User: A tryptophan sits beside a run of charged helical residues on the target, the copper homeostasis protein cutC homolog from Penicillium. What does a minibinder need to fit there?

Target sequence: MGLLLEIACFNEESAVNAAQGGADRIELCQDYQSGGLSPHPSVLQAVKSRVSIPVYVMIRPHSRDFCYDKDEFETMKATLQLMNNSGADGFVFGILHETPYQGGTDRNLWVDIARNKKLVQVAGGKPCTFHRAFDCIPESNWDTALEDIRECGFAAVLTSGGPSSTNAVDCMDGLADLVNRQSFNPESHPQAGRRALEVIVGGGVRSTNIGVLREKTLATNFHSSGLSSSSEIASITAVQDLKRALFYHL

Starting binder, 87 residues: MTEEEKKKLKEEIKKFAEELNKEHEELEKKYPEEFKKDPEKFIKEIDDLIIKHKNFQRNVIDKVEDEDEYWPLRAAYYKLRKLKNKL

Structure prediction before any mutation:
Amino acid sequence: MGLLLEIACFNEESAVNAAQGGADRIELCQDYQSGGLSPHPSVLQAVKSRVSIPVYVMIRPHSRDFCYDKDEFETMKATLQLMNNSGADGFVFGILHETPYQGGTDRNLWVDIARNKKLVQVAGGKPCTFHRAFDCIPESNWDTALEDIRECGFAAVLTSGGPSSTNAVDCMDGLADLVNRQSFNPESHPQAGRRALEVIVGGGVRSTNIGVLREKTLATNFHSSGLSSSSEIASITAVQDLKRALFYHL
Amino acid sequence: MTEEEKKKLKEEIKKFAEELNKEHEELEKKYPEEFKKDPEKFIKEIDDLIIKHKNFQRNVIDKVEDEDEYWPLRAAYYKLRKLKNKL
């Protein structure tokens, strides 16, 4: 089974450290306090010159939410094209659409299938991950959202298995169900362009819990930052501990 | 796309969404009794509409430039999915 450790890196030094620590893939972004925005293309170029593992690039122009106006969407398209030309190996994004809501506190959020599909097309065949914007979608609509994400052509979805504020360890039953359904979807009969949608487990993933997460969810793809509480720079040792716990869990 | 083609696409999407909404309304009228009578047939009627929507979506989604014009189609589709989830 192909286990994969992806490390979110908010700067060049973290990406180099993650690669040295044994990460299988980098998610390159910027601005740790915002949860990760699009990096500058010079940072991508520097990272690509120093690491040999795949580097996926965050396409996210602001941190306010995952709904974008027309100008912001045009910026996302331009940024994706620029990063593609700068050597990105894949992309990470997620666009939601909010329908009008009257009363209450819950937002009516959906996958913006048309805009997401357009970005996947601009990626030119390079793999795309739908990020934790997925966790903002009401759980009752997740079956529809996953179908939309697959129809857009995403290779993977990054989720905690619960709402956006949750950790994966608190949602293991839900994650196991998601992983199982993506492996076996009765509605996934022969069609042109069929691809499995990989579930990437994220949200509070640490060396102390990644092994149990693998065992309980049967997921093969895991996402962490490799950070200690005192630094925004990933440590080689923290990434090594994640890799060991994931690949050699007993 | 020309402006004439964009206008035709917008009307085509709107018309299909209205048709899908009408078919959903008819299924909702049938729901407790026809479902109890023959659950497999009722589920198949919903699934046929879902397939019809998916086929239409694939024909038009790459042509859509204004997401607001697309959302009536998605709103109609989500009603069908919610009905199926009740079963």

Reply: That tryptophan is Trp110, and the binder approaches the site with helices 3 and 4. Binder Tyr78 lies against Trp110, while Lys54, Asp62 and Arg74 form salt bridges with target Glu147, Lys117 and Asp148, respectively. Every structure and change in binding described here is computed rather than measured.

User: Any binding penalty from His24Tyr?

Reply: Yes, a predicted penalty. His24, in binder helix 1, has no steady contact with the target, and the candidate cannot be placed reliably, so the contacts don't explain the loss.

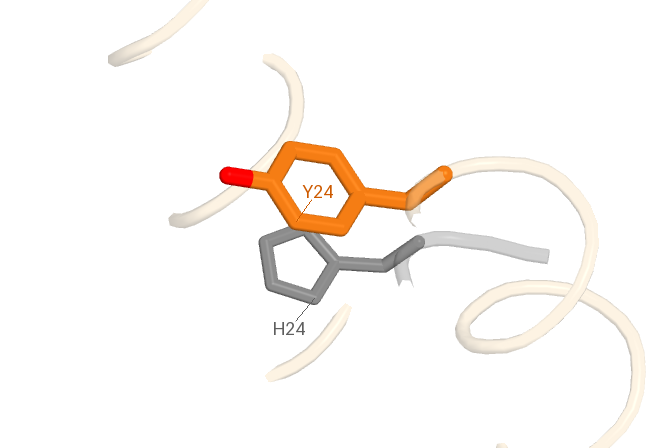
His24Tyr, with the old side chain gray and the new one orange; target residues, blue in the close-ups, are too distant to appear here. Throughout, dashed lines are the polar contacts of just the one model drawn; some don't hold up in repeat predictions, and the text doesn't count them.

User: Will the target be bound less tightly after Glu67Arg and Asn85Lys?

Reply: No, more tightly, by prediction. In helix 4, Glu67 sits near the like charge of target Asp112. Arginine makes that a salt bridge and rests against target His97, though close to the positive Arg115. Asn85 only grazes target Ser140, whereas lysine leans on it and pairs with target Asp143. Either edit could be responsible, and both enter the running best.

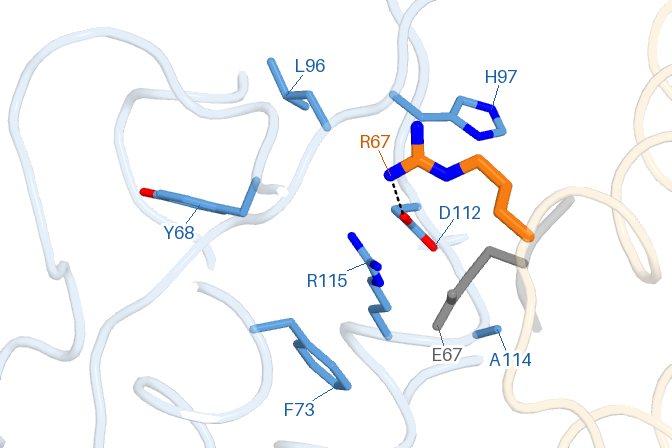
Glu67Arg among target His97, Asp112 and Arg115.

User: Is the interaction likely to be reinforced by Trp71Asn with Lys82Phe?

Reply: No, likely undermined badly. In helix 4, Trp71 lies against target Thr99 and Pro100, while Lys82 has no steady partner in the running best. Losing the ring's packing may matter, but the edits come together and yield no dependable pose.

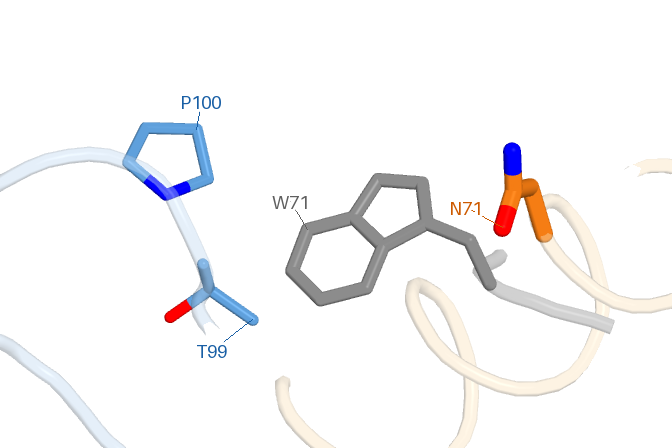
Trp71Asn beside target Thr99 and Pro100.

User: Does Arg74Leu do anything to binding at all?

Reply: Yes, it greatly weakens predicted binding. Arg74, in helix 4, touches target Ile113 and bridges to Asp148. Leucine keeps the hydrocarbon but lacks the charge and reach, which probably explains why no convincing complex emerges.

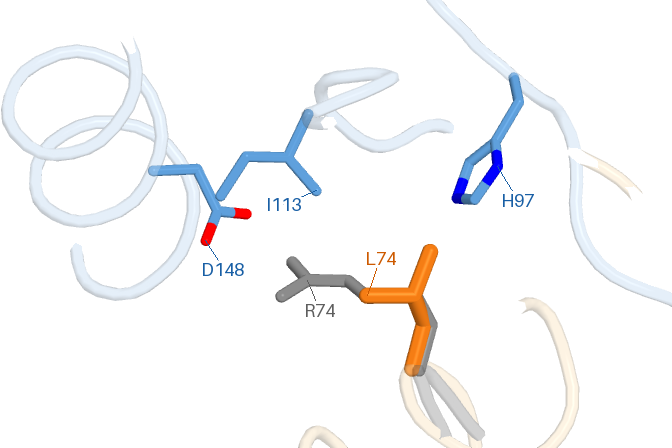
Arg74Leu laid onto the earlier pose, with target His97, Ile113 and Asp148.

User: Is the candidate with Asp62Tyr and Lys85Glu going to bind worse?

Reply: Yes, far worse in the model. Asp62, in helix 3, hydrogen-bonds to target Gln121, and Lys85 pairs with target Asp143. The candidate's placement is uncertain, but tyrosine may be too bulky, and glutamate may repel Asp143.

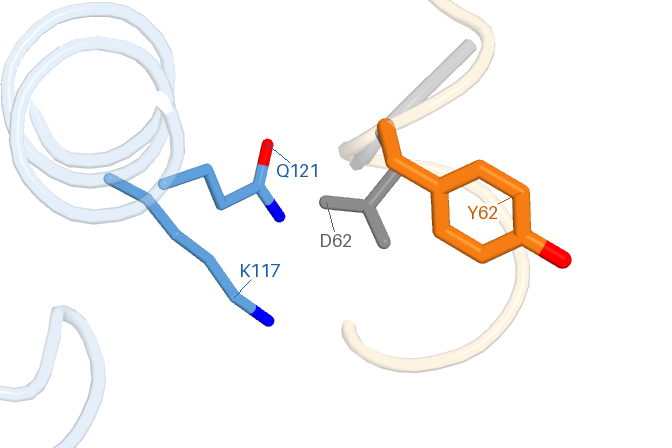
Asp62Tyr laid onto the earlier pose, near target Lys117 and Gln121.

User: Any penalty from Ile61Gln with Asp62Thr?

Reply: Yes, a large one is predicted. Ile61, in helix 3, nestles against target Ile113, Ala114 and Lys117. Glutamine puts a polar group at that largely greasy spot, and threonine removes the carboxylate that bonds to target Gln121. No reliable pose results, and either edit could be to blame.

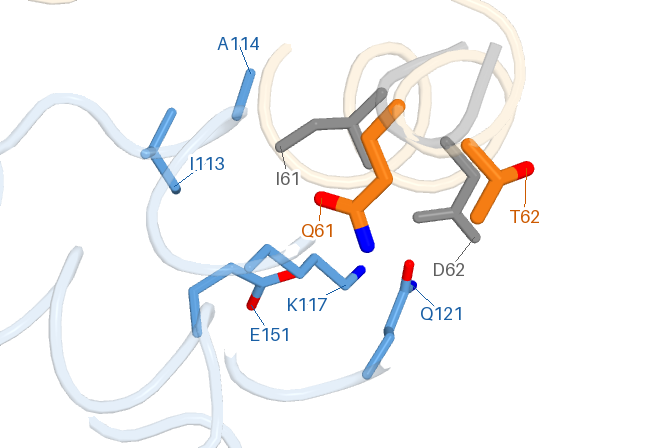
Ile61Gln and Asp62Thr on the earlier pose, with target Ile113, Ala114, Lys117 and Gln121.

User: Will the target be held less tightly after Trp71Asn alone?

Reply: Yes, much less tightly in the prediction, with no trustworthy pose. So this edit is harmful here even without Lys82Phe, plausibly because asparagine cannot replace the ring's contact with target Thr99 and Pro100.

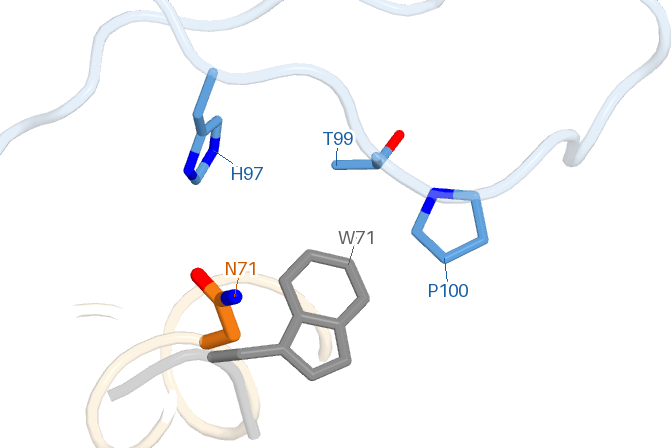
Trp71Asn on the earlier pose, with target His97, Thr99 and Pro100.

User: Is Tyr78Trp likely to reinforce the interaction?

Reply: No, it likely undermines it severely. Tyr78, in helix 4, hydrogen-bonds to target His97 and fits among Thr99, Trp110 and Thr144. The candidate has no clear placement; perhaps the larger ring, lacking the hydroxyl, cannot fit that niche.

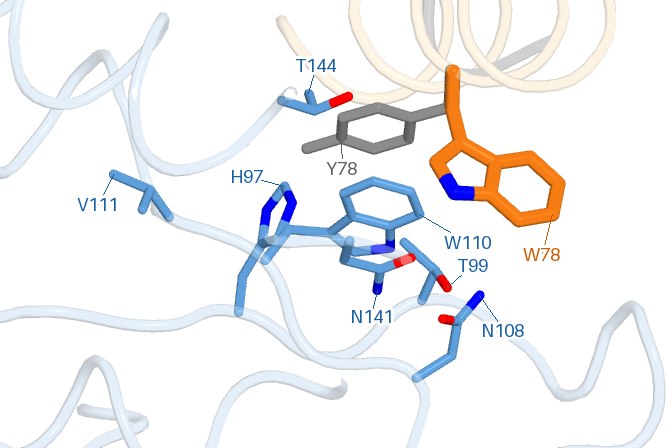
Tyr78Trp on the earlier pose, among target His97, Thr99, Trp110 and Thr144.

User: Do Arg67Pro and Trp71Asn together do anything to binding?

Reply: Yes, they strengthen predicted binding, and both join the running best. Pro67 gives up the salt bridge to target Asp112 and settles against Phe73 and Arg115, while Asn71 meets target His97. Binder Asp68 and Arg81 gain salt bridges to target Arg115 and Glu147, though Tyr78 leaves target Thr144.

Since Trp71Asn fares badly alongside Arg67, proline makes the difference in this pairing. It suits the start of a helix and may let helix 4 sit in a way that accommodates asparagine.

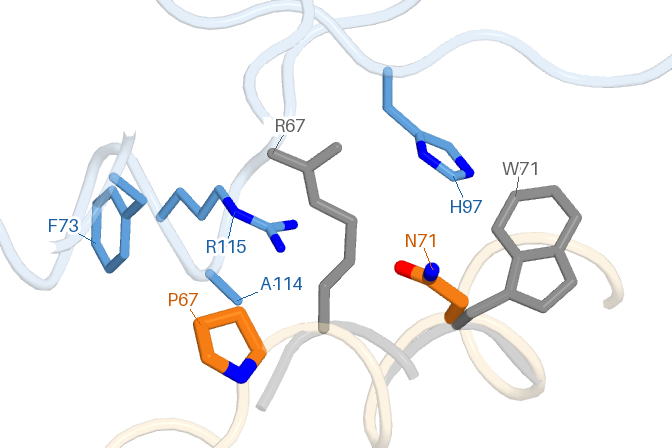
Arg67Pro and Trp71Asn, with the old binder laid onto the new pose, near target Phe73, His97 and Arg115.

User: Is the Arg81Ile candidate going to bind worse?

Reply: No, it is predicted to bind better, and becomes the running best. This helix 4 position trades a hydrogen bond to target Thr144 and a salt bridge to Glu147 for contact with Trp110, whose ring plausibly suits a nonpolar neighbour. Binder Asn71 gains a hydrogen bond to target Asp112, and Tyr78 gains one to the backbone of target Val111. That apparently outweighs further contacts lost with target Ile113, Asp143 and Glu151.

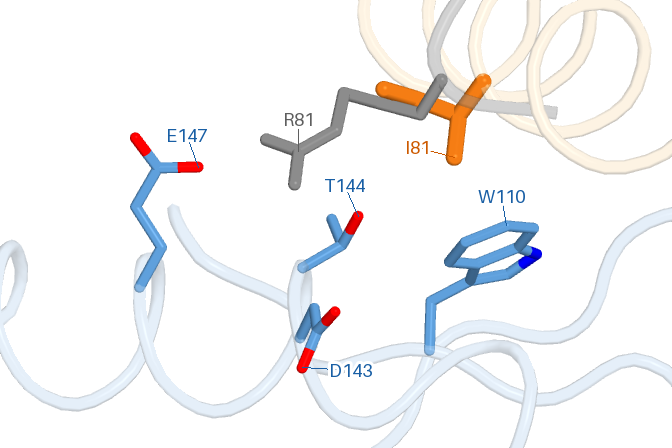
Arg81Ile with target Trp110, Thr144 and Glu147.

User: Any penalty from Asp38Asn with Asn71Tyr?

Reply: Yes, the model shows a penalty. Binder position 38, in a loop, has no steady target contact either way. Tyr71 keeps the contacts with target His97 and Asp112, but binder Tyr78 and Lys82 lose hydrogen bonds to target Val111 and Asn141. Although binder Lys85 gains hydrogen bonds, the larger ring may shift the helix unfavorably.

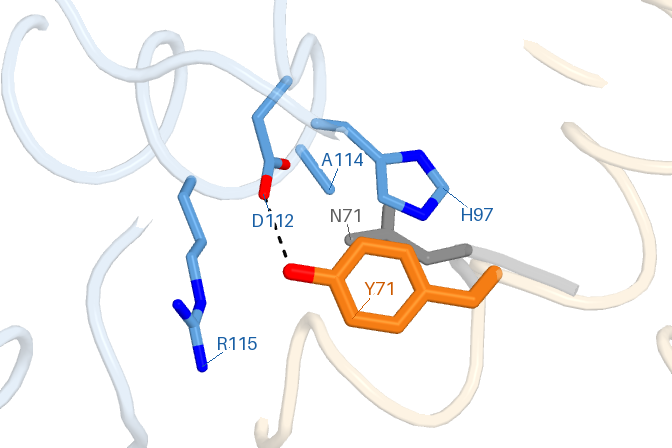
Asn71Tyr beside target His97 and Asp112.

User: Will binding be looser after Gln57Trp and Lys85Asn?

Reply: Yes, it is expected to be much looser. Gln57, in helix 3, only brushes target Ile113 and Glu151, and Lys85 rests on target Ser140. Tryptophan may crowd the interface or asparagine may fall short, but no credible pose is available to tell.

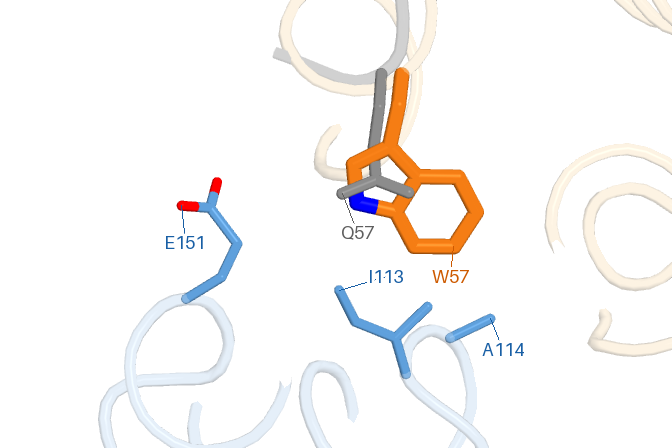
Gln57Trp on the earlier pose, near target Ile113, Ala114 and Glu151.

User: Are Asn71Tyr and Lys82Arg likely to reinforce the interaction?

Reply: No, they likely undermine it. Lys82 lies on target Trp110 and hydrogen-bonds to Asn141, whereas arginine merely skims target Asn108 and Trp110. Tyr71 keeps its partners, and binder Asp66 and Lys85 gain polar contacts, yet Tyr78 again loses its bond to target Val111. That repeat points toward Tyr71 without isolating it.

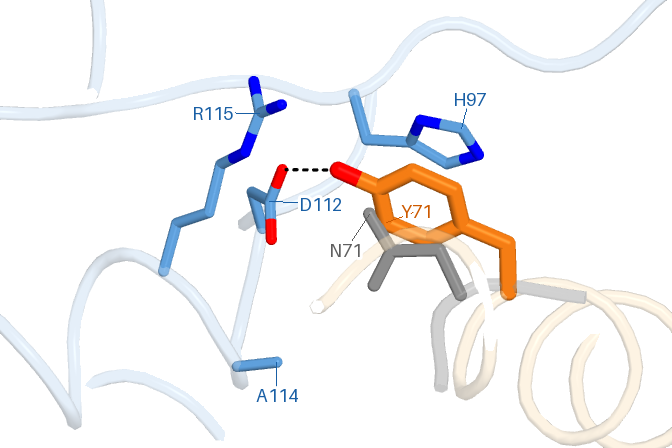
Asn71Tyr with target His97, Asp112, Ala114 and Arg115.

User: Does Asn71Glu with Tyr78Phe affect binding at all?

Reply: Yes, it sharply weakens modelled binding, leaving the pose unresolved. Glutamate would put a negative charge where Asn71 bonds to target Asp112, and phenylalanine lacks the hydroxyl for the backbone of target Val111. Either could account for it.

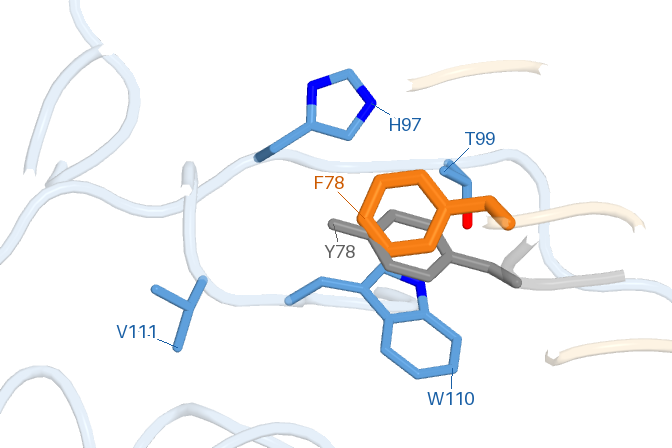
Tyr78Phe among target His97, Thr99, Trp110 and Val111.

User: Is the Asp62Ser candidate going to bind worse?

Reply: Yes, far worse, by prediction. In the running best, Asp62 both pairs with target Lys117 and hydrogen-bonds to Gln121. Short, neutral serine probably cannot do both jobs, and no reliable complex appears.

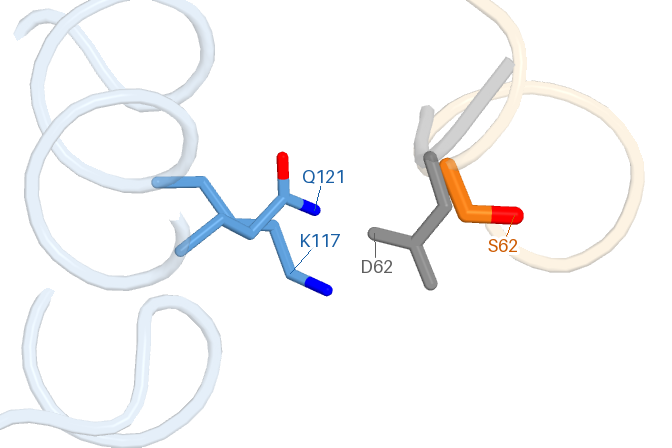
Asp62Ser on the earlier pose, with target Lys117 and Gln121.

User: Any penalty from Ile81Phe with Lys82Leu?

Reply: Yes, a heavy predicted penalty. Both original residues lie against target Trp110. With the candidate's position uncertain, the reasons are guesses: phenylalanine may be too large, and leucine cannot make lysine's hydrogen bond to target Asn141.

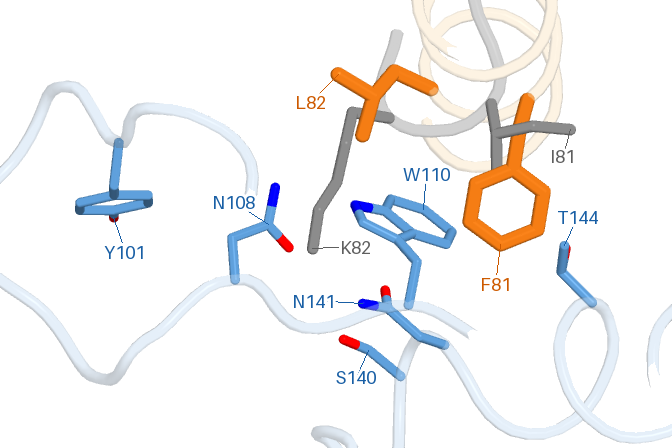
Ile81Phe and Lys82Leu near target Trp110, Asn141 and Thr144.

User: Will the target be bound less tightly after Asn71Ser?

Reply: Yes, far less tightly in the model. Serine hardly reaches target His97 and loses the hydrogen bond to Asp112, suggesting it is too short. Binder Lys82 also lets go of target Asn141, and new bonds from Lys85 to target Ser140 and Asn141 evidently don't compensate.

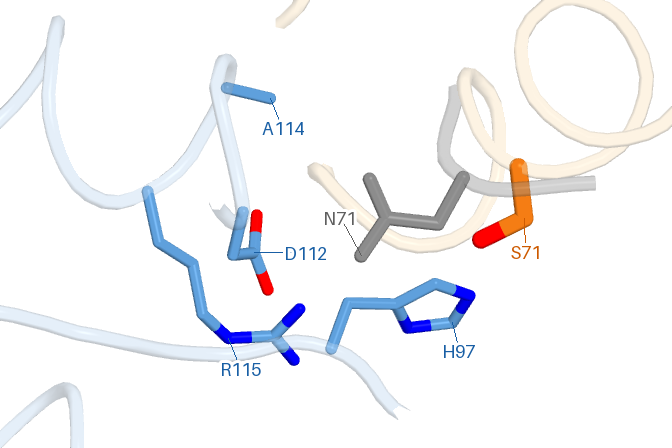
Asn71Ser beside target His97 and Asp112.

User: Which design comes out best overall?

Reply: The one carrying Glu67Pro, Trp71Asn, Arg81Ile and Asn85Lys. It is predicted to bind far better than the start, with a confidently modelled interface.

Its sequence: MTEEEKKKLKEEIKKFAEELNKEHEELEKKYPEEFKKDPEKFIKEIDDLIIKHKNFQRNVIDKVEDPDEYNPLRAAYYKLIKLKKKL

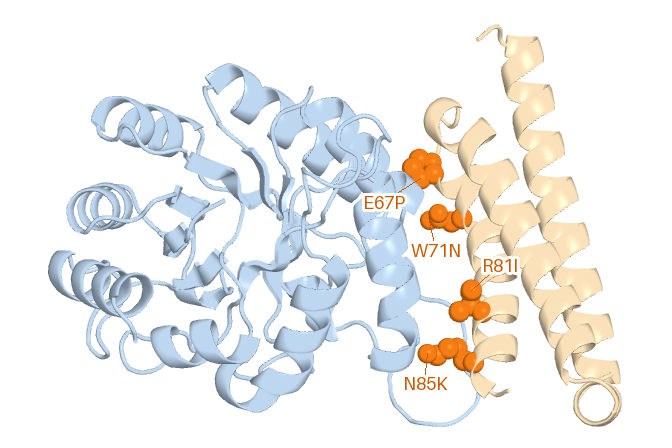
The whole final complex, with the target pale blue, the binder pale orange and the side chains that differ from the start as orange spheres.

User: What does this target want from a binder?

Reply: The predictions favor matched charges around compact nonpolar contacts. The clearest needs are binder Asp62 facing target Lys117 and Gln121, Arg74 facing target Asp148, and Tyr78 against target Trp110, with its hydroxyl reaching the Val111 backbone.

They also favor isoleucine at binder position 81 on that same tryptophan, and Pro67 against target Phe73, paired with Asn71 reaching target His97 and Asp112. Binder Ile61, Lys82 and Lys85 look worth keeping, though that evidence comes only from combined edits.

The predictions disfavor removing the charge at binder position 62 or 74, enlarging Tyr78, shortening Asn71 or introducing it alongside Arg67. Less certainly, they discourage tyrosine or glutamate at 71 and bulky rings at 57 or 81.